# Antibody Fv against the antitoxin PezA: design notes

The target is PezA, the antitoxin of a bacterial toxin–antitoxin pair, and the binder is an antibody Fv with a heavy chain (HC) and a light chain (LC). Residues are numbered sequentially along each chain as shown. All structures here are models, and each effect is read by comparing how a structure prediction model scores the interfaces; nothing is measured.

Target sequence (PezA): MILGERIKLLRKTLNLSQSEFGKKLGITESAVCSYENNRRIPSEQVIMAICREFNVNRPWLMDDEKNDMFLPEPIGILDELIVQYNLNDTEMEILKNYLALSITEREEFIKTLKKIF

Starting design, VH then VL: VH: QVQLVQSGAEVKKPGASVKVSCRASGYTFTKYFISWVRQAPGQGLEWMGWISPKSGKTDYSQKLQGRVTMTTDTSTNTVYMELRTLQSDDTAVYYCARINLYYYPYGYGNGFGVWGQGTTVTVSS VL: DVVMTQSPLSLPVTLGQPASISCRSSQSLEDDFGNNYLNWFQQGPGQSPRRLIYKASNRASGVPDRFSGSGSGTDFTLKISRVEAEDVGVYYCMQLFEMPFTFGGGTKVEIK

Computed backbone of the complex, before any changes:
Amino acid sequence: MILGERIKLLRKTLNLSQSEFGKKLGITESAVCSYENNRRIPSEQVIMAICREFNVNRPWLMDDEKNDMFLPEPIGILDELIVQYNLNDTEMEILKNYLALSITEREEFIKTLKKIF
Amino acid sequence: QVQLVQSGAEVKKPGASVKVSCRASGYTFTKYFISWVRQAPGQGLEWMGWISPKSGKTDYSQKLQGRVTMTTDTSTNTVYMELRTLQSDDTAVYYCARINLYYYPYGYGNGFGVWGQGTTVTVSS
Amino acid sequence: DVVMTQSPLSLPVTLGQPASISCRSSQSLEDDFGNNYLNWFQQGPGQSPRRLIYKASNRASGVPDRFSGSGSGTDFTLKISRVEAEDVGVYYCMQLFEMPFTFGGGTKVEIK
């Protein structure tokens, strides 16, 4: 499979319409359709958005060697940060909630924060 | 050191086929697509299609669909383009070029940054 | 298919003077993140095309800084700030936004 076919397989595996998939990524339904049919090449921003939004294994998406579609396990990077930087419960929850936001939601959050600075 | 080296010039009669090779070196052959572009004498550039060396998947321009076949040999890092049922208006210089269907953050692999030297195909009776 | 229109078709220039080439597309080449999928190439006599600019405004490695690209959407420009003798040849724009990939008709730059 090439990239567009893998994007379509991912979307169908997630049981999302093209419109729903695009909305979660901050792109249009027609853009999703174009990527899936290999009419347009996704940008690095689109690839990064897919991987972050849906916990996709980037090597699978880009290369399709014997890699699983999703990361083989949720990495404990938050756990590693907690230990390394001695984060308290409040700091942990802030990071956890921020990282759980979609790309669009993080952009809106940063935009709101810029109003305070 | 990244190179695409093409096979030599060909002279063909109408109705024949031509098979042009493009050998890649200096990079991981399966990580990039190869596209073919042709240029008739005194004319502009025309995109012909691409092939994935990894999967063998192809996409051809609608104009050439049915007459063109692209294949790869990963043991020799070589892409082949075969054009069948040649006519005089297929006389052109044929180029292979490396493309990336994956956009790298800095744009180095966004496509057509590396070209073969060109292969002249002349179709005459 | 996306139609690419270049102007002028022929551009006689004086050494050391600026040159400007226009490229227009029949539809926007801009994605949802503001990337514009327009490349510029130079082809010297008897040579393969050489990429000058990718993504409308990014200079390719090894390309002199006298070359610059600008524009977005449907309207793009390649500028040479001071033309040198080696800049002669035919310049092509190419869209990589949507397959099939298409080229402009070319602009021949020559020293007058």
């Amino acid at each position: 499979m090439i990239l567009g076919e893998r994007i379509k397989l991912l979307r169908k595996t997630l049981n999302l319409s093209q419109s729903e998939f695009g909305k979660k990524l901050g792109i249009t339904e027609s853009a999703v359709c174009s990527y899936e049919n290999n009419r347009r090449i996704p940008s690095e921003q689109v690839i990064m958005a897919i991987c972050r939004e849906f916990n996709v294994n980037r090597p699978w998406l880009m290369d399709d060697e014997k890699n699983d579609m999703f990361l083989p396990e949720p990495i404990g990077i938050l756990d590693e940060l907690i230990v390394q930087y001695n984060l308290n419960d409040t700091e942990m929850e802030i990071l956890k909630n921020y990282l759980a936001l979609s790309i669009t939601e993080r952009e809106e959050f940063i935009k709101t924060l810029k109003k305070i600075f | 050191q990244v190179q695409l080296v093409q096979s030599g010039a060909e002279v063909k009669k109408p109705g024949a086929s031509v098979k042009v090779s493009c050998r890649a070196s200096g990079y991981t052959f399966t990580k990039y697509f190869i596209s073919w572009v042709r240029q008739a004498p005194g004319q502009g550039l025309e995109w012909m299609g691409w092939i994935s060396p990894k999967s063998g998947k192809t996409d051809y321009s609608q104009k050439l669909q049915g007459r063109v076949t692209m294949t790869t040999d990963t043991s020799t890092n070589t892409v082949y383009m075969e054009l069948r049922t040649l006519q005089s208006d297929d006389t052109a210089v044929y180029y292979c070029a490396r493309i990336n269907l994956y956009y790298y953050p800095y744009g180095y692999g966004n496509g057509f940054g590396v070209w073969g030297q060109g292969t002249t195909v002349t179709v005459s009776s | 298919d996306v139609v690419m229109t270049q102007s002028p078709l022929s551009l006689p220039v004086t050494l050391g003077q600026p040159a400007s080439i226009s490229c227009r597309s029949s539809q926007s080449l801009e994605d949802d993140f503001g990337n514009n999928y327009l490349n510029w190439f130079q082809q010297g006599p008897g040579q393969s095309p050489r990429r000058l600019i990718y993504k409308a405004s990014n200079r390719a490695s090894g390309v002199p800084d006298r070359f610059s690209g600008s524009g977005s959407g449907t309207d793009f420009t390649l500028k040479i700030s001071r033309v040198e003798a080696e800049d002669v040849g035919v310049y092509y724009c190419m869209q990589l936004f949507e397959m099939p990939f298409t080229f402009g008709g070319g602009t021949k730059v020559e020293i007058k």

The starting design sits on the N-terminal part of PezA, where short helices and loops meet. HC covers one side. In CDR-H2, HC K54 forms a salt bridge with target D63, and HC K57 pairs with target E5 while packing on target I2. In CDR-H3, HC L101 rests on target I41, HC Y102 on target L3 and M62, and HC Y103 on target S43 and E44. LC covers the other side. LC F33 fills a greasy spot formed by target I27, V46 and the side of Q45, with LC D32 beside it on I27 and LC N35 hydrogen-bonded to Q45. In CDR-L3, LC F97 lies on target R40, LC E98 forms a salt bridge with target R39, and LC M99 pairs backbone to backbone with R39. The site is thus mixed: small hydrophobic patches between a basic stretch (R39, R40) and acidic residues (E5, E44, D63 to E65).

1. The first mutant carries HC Y103→D, in the middle of CDR-H3. The tyrosine packs on target S43 and E44. The mutant ranks better than the starting design and becomes the working design. HC D103 now pairs through its backbone with the backbones of target P42 and E44, while the neighboring HC Y102 no longer packs on target L3. A likely reason is size: a smaller side chain may let the two backbones come together.

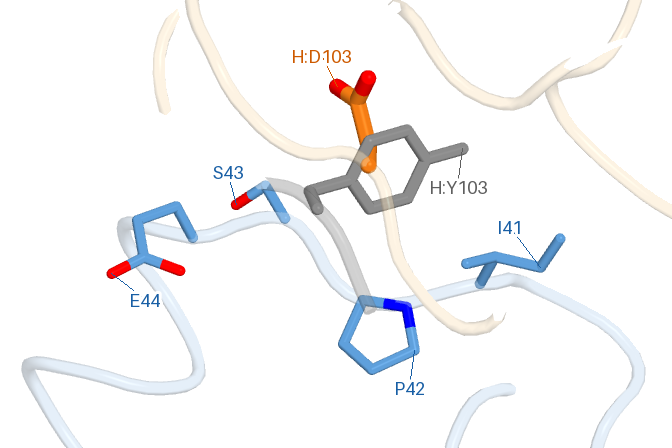
HC Y103→D in close-up, with the old side chain in gray, the new one in orange and target residues I41, P42, S43 and E44 in blue. These views use one predicted model apiece and draw its polar contacts as dashes; the description keeps to bonds found in a majority of the models.

2. The next mutant combines HC S55→N in CDR-H2 with LC D31→N in CDR-L1. The serine only grazes target I2, and the aspartate makes light contact with target R40 and S43. In silico, the mutant underperforms the working design by a wide margin, so the working design stays as it is. The model settles on no clear position for either asparagine. LC D31→N removes a negative charge near basic residues, which may matter, but the pair cannot be separated here.

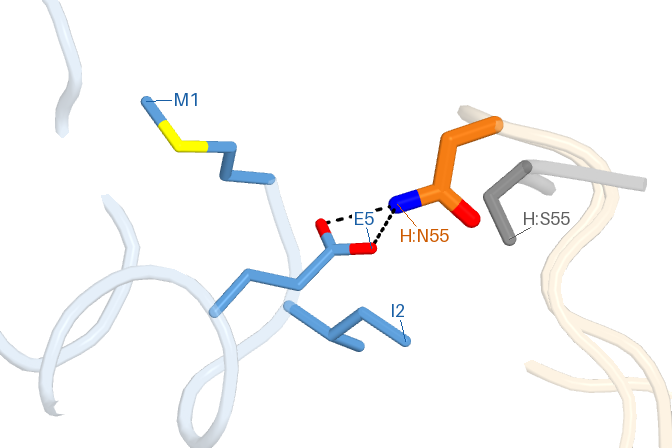
HC S55→N, shown with target residues M1, I2 and E5.

3. HC Y104→F takes one hydroxyl group off a CDR-H3 tyrosine that lies only lightly against target E44. The mutant is predicted to bind worse, and the substitution is dropped. The phenylalanine does gain packing on target M48, so the listed contacts do not explain the loss. The missing hydroxyl is the only chemical difference, but no bond made by it is seen in the model.

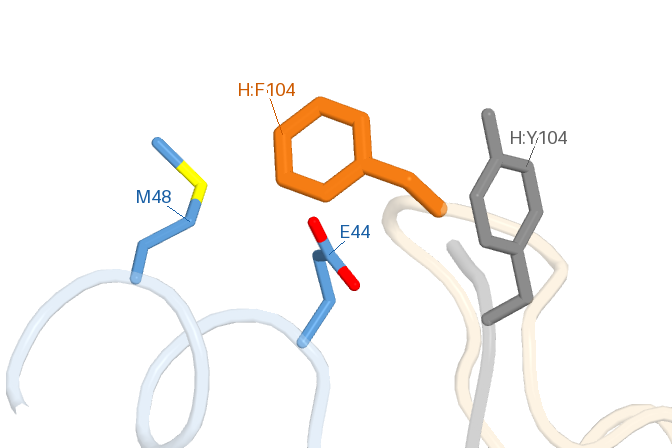
HC Y104→F, shown with target residues E44 and M48.

4. LC Y37→W enlarges an aromatic residue in CDR-L1 that has only slight contact with target S43. The modelled interface improves, and the tryptophan is carried forward in the working design. LC W37 packs on target I41 as well as S43, and nearby LC D32 now hydrogen-bonds to the backbone of target T28. In exchange, LC M99 gives up its packing on I41. The larger, more hydrophobic ring probably suits the isoleucine.

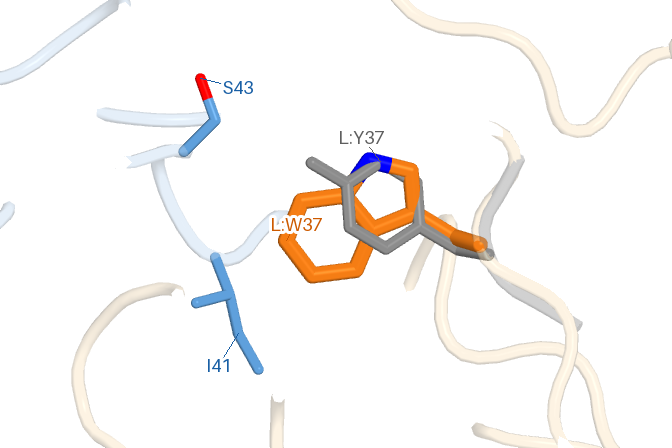
LC Y37→W, shown with target residues I41 and S43.

5. LC D32→L swaps an acidic residue for a greasy one of similar size. The aspartate packs on target I27 and hydrogen-bonds to the backbone of target T28. The mutant ranks far worse, and the aspartate is kept. LC L32 still packs on I27 but, having no polar group on its side chain, cannot keep the bond to T28, which is the likely cost. Across the interface, HC K54 shows salt bridges with target D63 and E65, though it also comes near the like-charged R6; none of this makes up for the change.

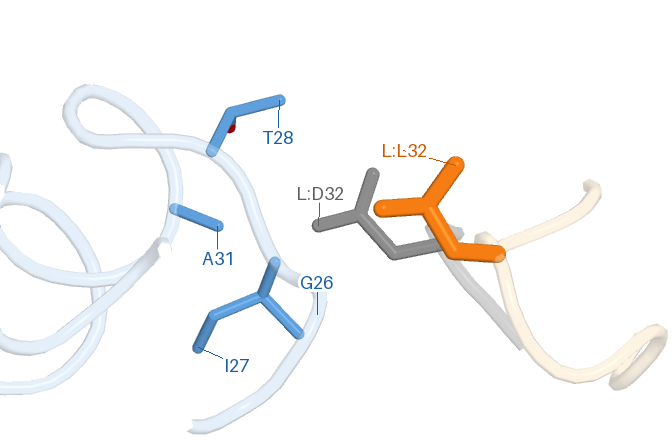
LC D32→L, shown with target residues G26, I27, T28 and A31.

6. LC D31→N now appears alone, in the design that carries LC W37. The aspartate has only light contact with target S43. The mutant is predicted to bind much more weakly, and the working design is unchanged. Again the model finds no settled place for the asparagine. This substitution is therefore enough to cause a large predicted loss by itself. The direct contacts are too slight to account for it; the lost negative charge, not far from target R39 and R40, is a possible reason.

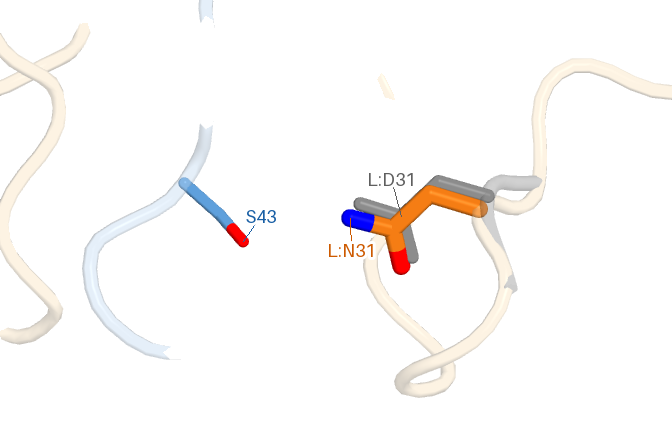
LC D31→N, shown with target residue S43.

7. LC F97→I replaces an aromatic residue in CDR-L3 with a branched aliphatic one. The phenylalanine packs on target R40. The modelled interface deteriorates, and the phenylalanine stays. The isoleucine still packs on R40, its backbone adds a hydrogen bond to that residue, and HC K54 again pairs with target D63. What is gone is the aromatic ring, a surface that positively charged side chains often favor, and this may outweigh the gains.

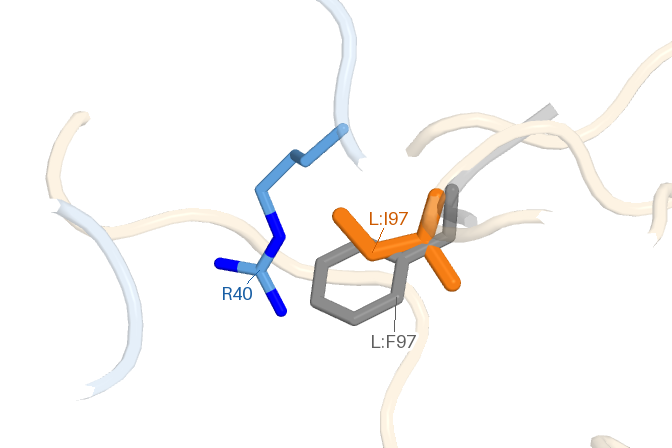
LC F97→I, shown with target residue R40.

8. Two CDR-L3 substitutions come together in this mutant: LC M99→D and LC F101→W. The methionine packs on target R39 and pairs with it backbone to backbone, while LC F101 packs on target I41. The mutant ranks far behind the working design, which remains in place. Yet LC D99 keeps both contacts with R39, LC W101 still packs on I41, and HC K54 gains its salt bridge with target D63. The contacts give no explanation, and the two substitutions cannot be told apart.

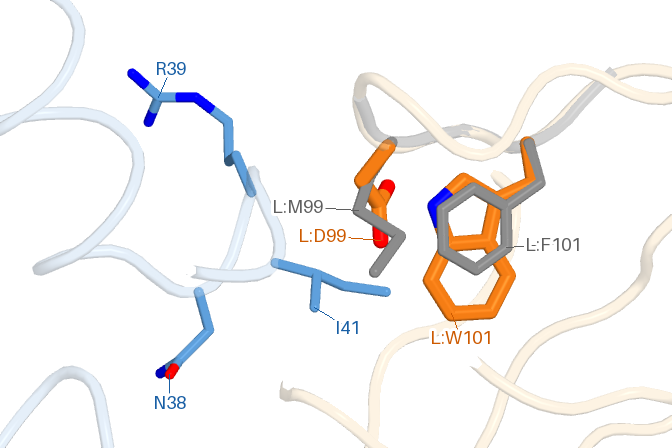
LC M99→D and LC F101→W, shown with target residues N38, R39 and I41.

9. This mutant pairs HC S55→Y in CDR-H2 with HC Y106→D in CDR-H3. The serine just brushes target I2, and HC Y106 has no steady contact with the target. The mutant outperforms the working design in silico, and both substitutions are carried forward. HC Y55 packs on target M1 and I2, and hydrogen-bonds to the backbone of M1 and to R6 and D64. HC D106 still touches nothing steadily. A large side chain with both a ring and a hydroxyl plausibly suits this mixed greasy and charged corner, though the share of each substitution is not isolated.

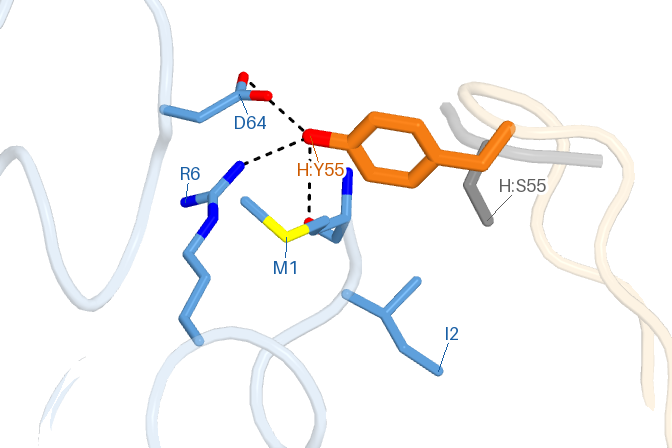
HC S55→Y, shown with target residues M1, I2, R6 and D64.

10. HC Y55→S puts the serine back, together with LC F97→V. The tyrosine holds the contacts with M1, I2, R6 and D64 just described, and the phenylalanine packs on target R40. The mutant is predicted to bind far worse, and neither substitution is kept. HC S55 falls back to grazing I2, and LC V97 makes only light contact with target R39 and R40. Valine is small and not aromatic, so it probably covers the arginine poorly, but the loss belongs to the pair.

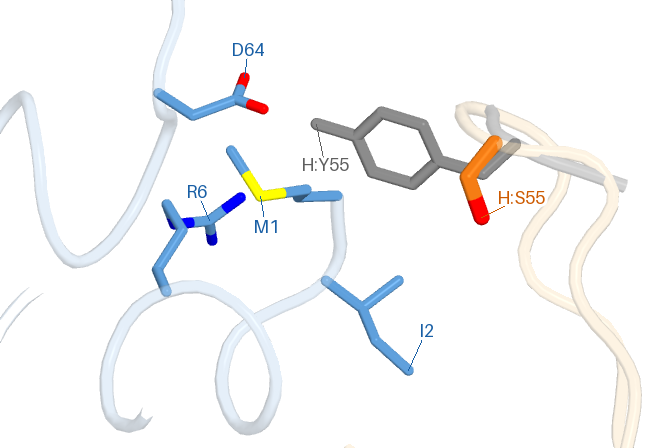
HC Y55→S, shown with target residues M1, I2, R6 and D64.

11. The same HC Y55→S is now joined by LC F97→Y. The contacts at stake are again those of HC Y55 with M1, I2, R6 and D64, and of LC F97 with R40. The mutant performs on a par with the working design, which is left as it is. HC S55 once more only grazes I2, while LC Y97 packs on R40 and hydrogen-bonds to it. The tyrosine keeps the ring and adds a polar group, which may offset what is given up at HC 55; equally, HC Y55 may matter less than its contacts suggest.

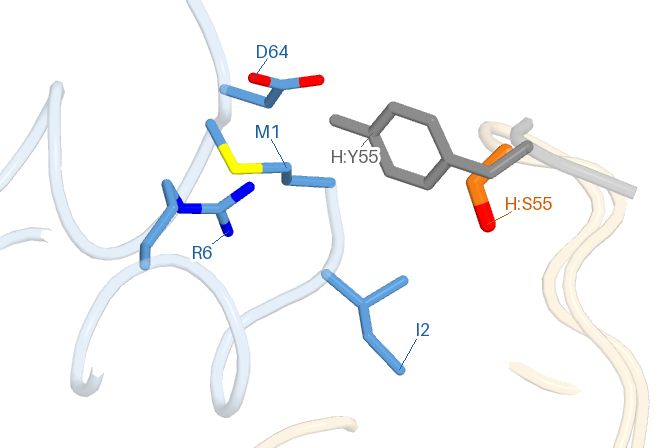
HC Y55→S, shown with target residues M1, I2, R6 and D64.

12. HC N100→Q lengthens a polar side chain near the start of CDR-H3. The asparagine has only passing contact with target I41. The predicted interface is essentially unchanged, and the asparagine is retained. The glutamine touches I41 just as lightly, as one would expect from such similar chemistry at the edge of the contact.

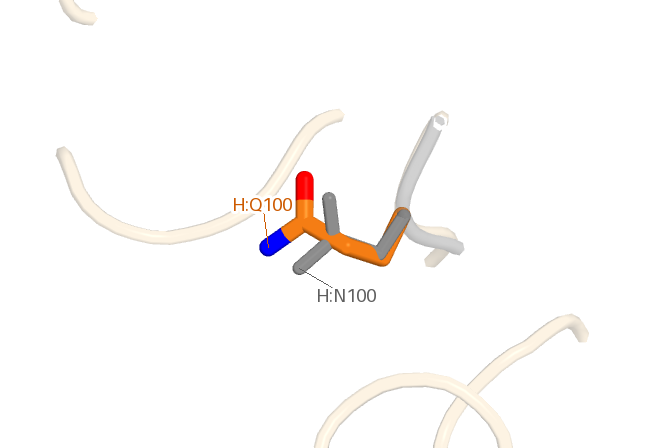
HC N100→Q, with no target residue close enough to be drawn.

13. LC F97→R places a long, positively charged side chain where the phenylalanine packs on target R40. The mutant is predicted to bind far more weakly, so the phenylalanine stays. LC R97 still packs on R40, but now sets like charge against like charge, and repulsion is the probable reason. Elsewhere, HC Y55 trades its bond to target D64 for one to E65, and LC D32 lets go of the T28 backbone.

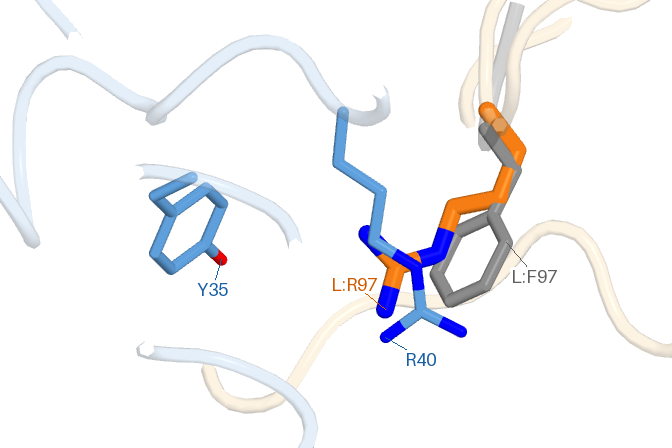
LC F97→R, shown with target residues Y35 and R40.

14. The last mutant joins HC D103→E with LC L96→I. HC D103 pairs backbone to backbone with target P42, packs on S43 and E44, and hydrogen-bonds to the backbone of E44; LC L96 lies lightly against target I41. The mutant ranks level with the working design, and neither substitution is adopted. HC E103 keeps both hydrogen bonds and the packing on S43, but not the packing on E44, and LC I96 touches I41 as lightly as before. Both substitutions are conservative, which fits the small effect.

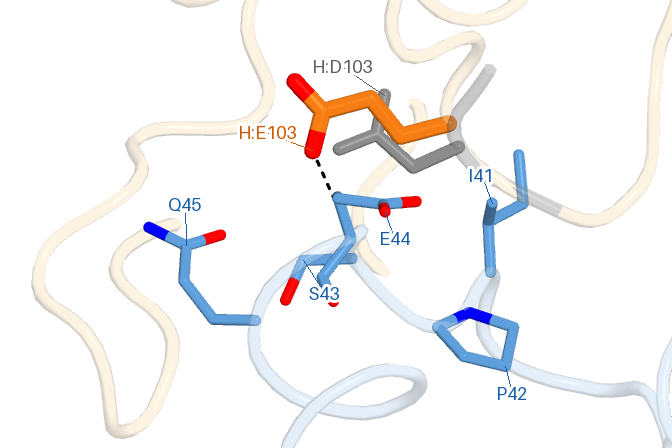
HC D103→E, shown with target residues I41, P42, S43, E44 and Q45.

The overall best is therefore the mutant from paragraph 9, which carries HC Y103→D, LC Y37→W, HC S55→Y and HC Y106→D. It is predicted to bind far better than the starting design, and the model is confident of its interface.

Final design, VH then VL: VH: QVQLVQSGAEVKKPGASVKVSCRASGYTFTKYFISWVRQAPGQGLEWMGWISPKYGKTDYSQKLQGRVTMTTDTSTNTVYMELRTLQSDDTAVYYCARINLYDYPDGYGNGFGVWGQGTTVTVSS VL: DVVMTQSPLSLPVTLGQPASISCRSSQSLEDDFGNNWLNWFQQGPGQSPRRLIYKASNRASGVPDRFSGSGSGTDFTLKISRVEAEDVGVYYCMQLFEMPFTFGGGTKVEIK

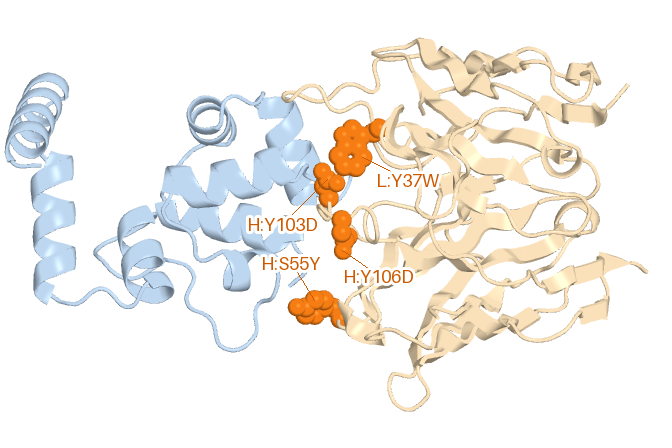
The whole final complex, with PezA in pale blue, the binder in pale orange and the side chains that differ from the starting design as orange spheres.

## What PezA wants from a binder

The predictions favor an aromatic side chain at LC 97, over target R40. Phenylalanine serves well, and tyrosine looks acceptable, though it was tried only alongside HC Y55→S. Isoleucine ranks worse, arginine far worse, and valine shares in a large loss.

In CDR-L1, the predictions favor keeping the acids at LC 31 and LC 32, the second of which bonds to the T28 backbone, and a tryptophan at LC 37 against I41. LC F33 and LC N35 hold I27, V46 and Q45 throughout, but no substitution tests them.

On HC, a short acidic residue at 103 fits beside P42 to E44, with aspartate and glutamate much alike. HC Y104 is better left with its hydroxyl. Tyrosine at HC 55 makes rich contacts with M1, I2, R6 and D64, yet its own value remains uncertain. HC K54 and HC K57 face acidic D63, D64 and E5, where positive charge makes sense, though neither lysine is varied.

The main things to avoid are positive charge against R40, loss of the acids in CDR-L1, and the combined change at LC 99 and LC 101. Contacts alone are an imperfect guide: several mutants keep or gain them and still rank worse.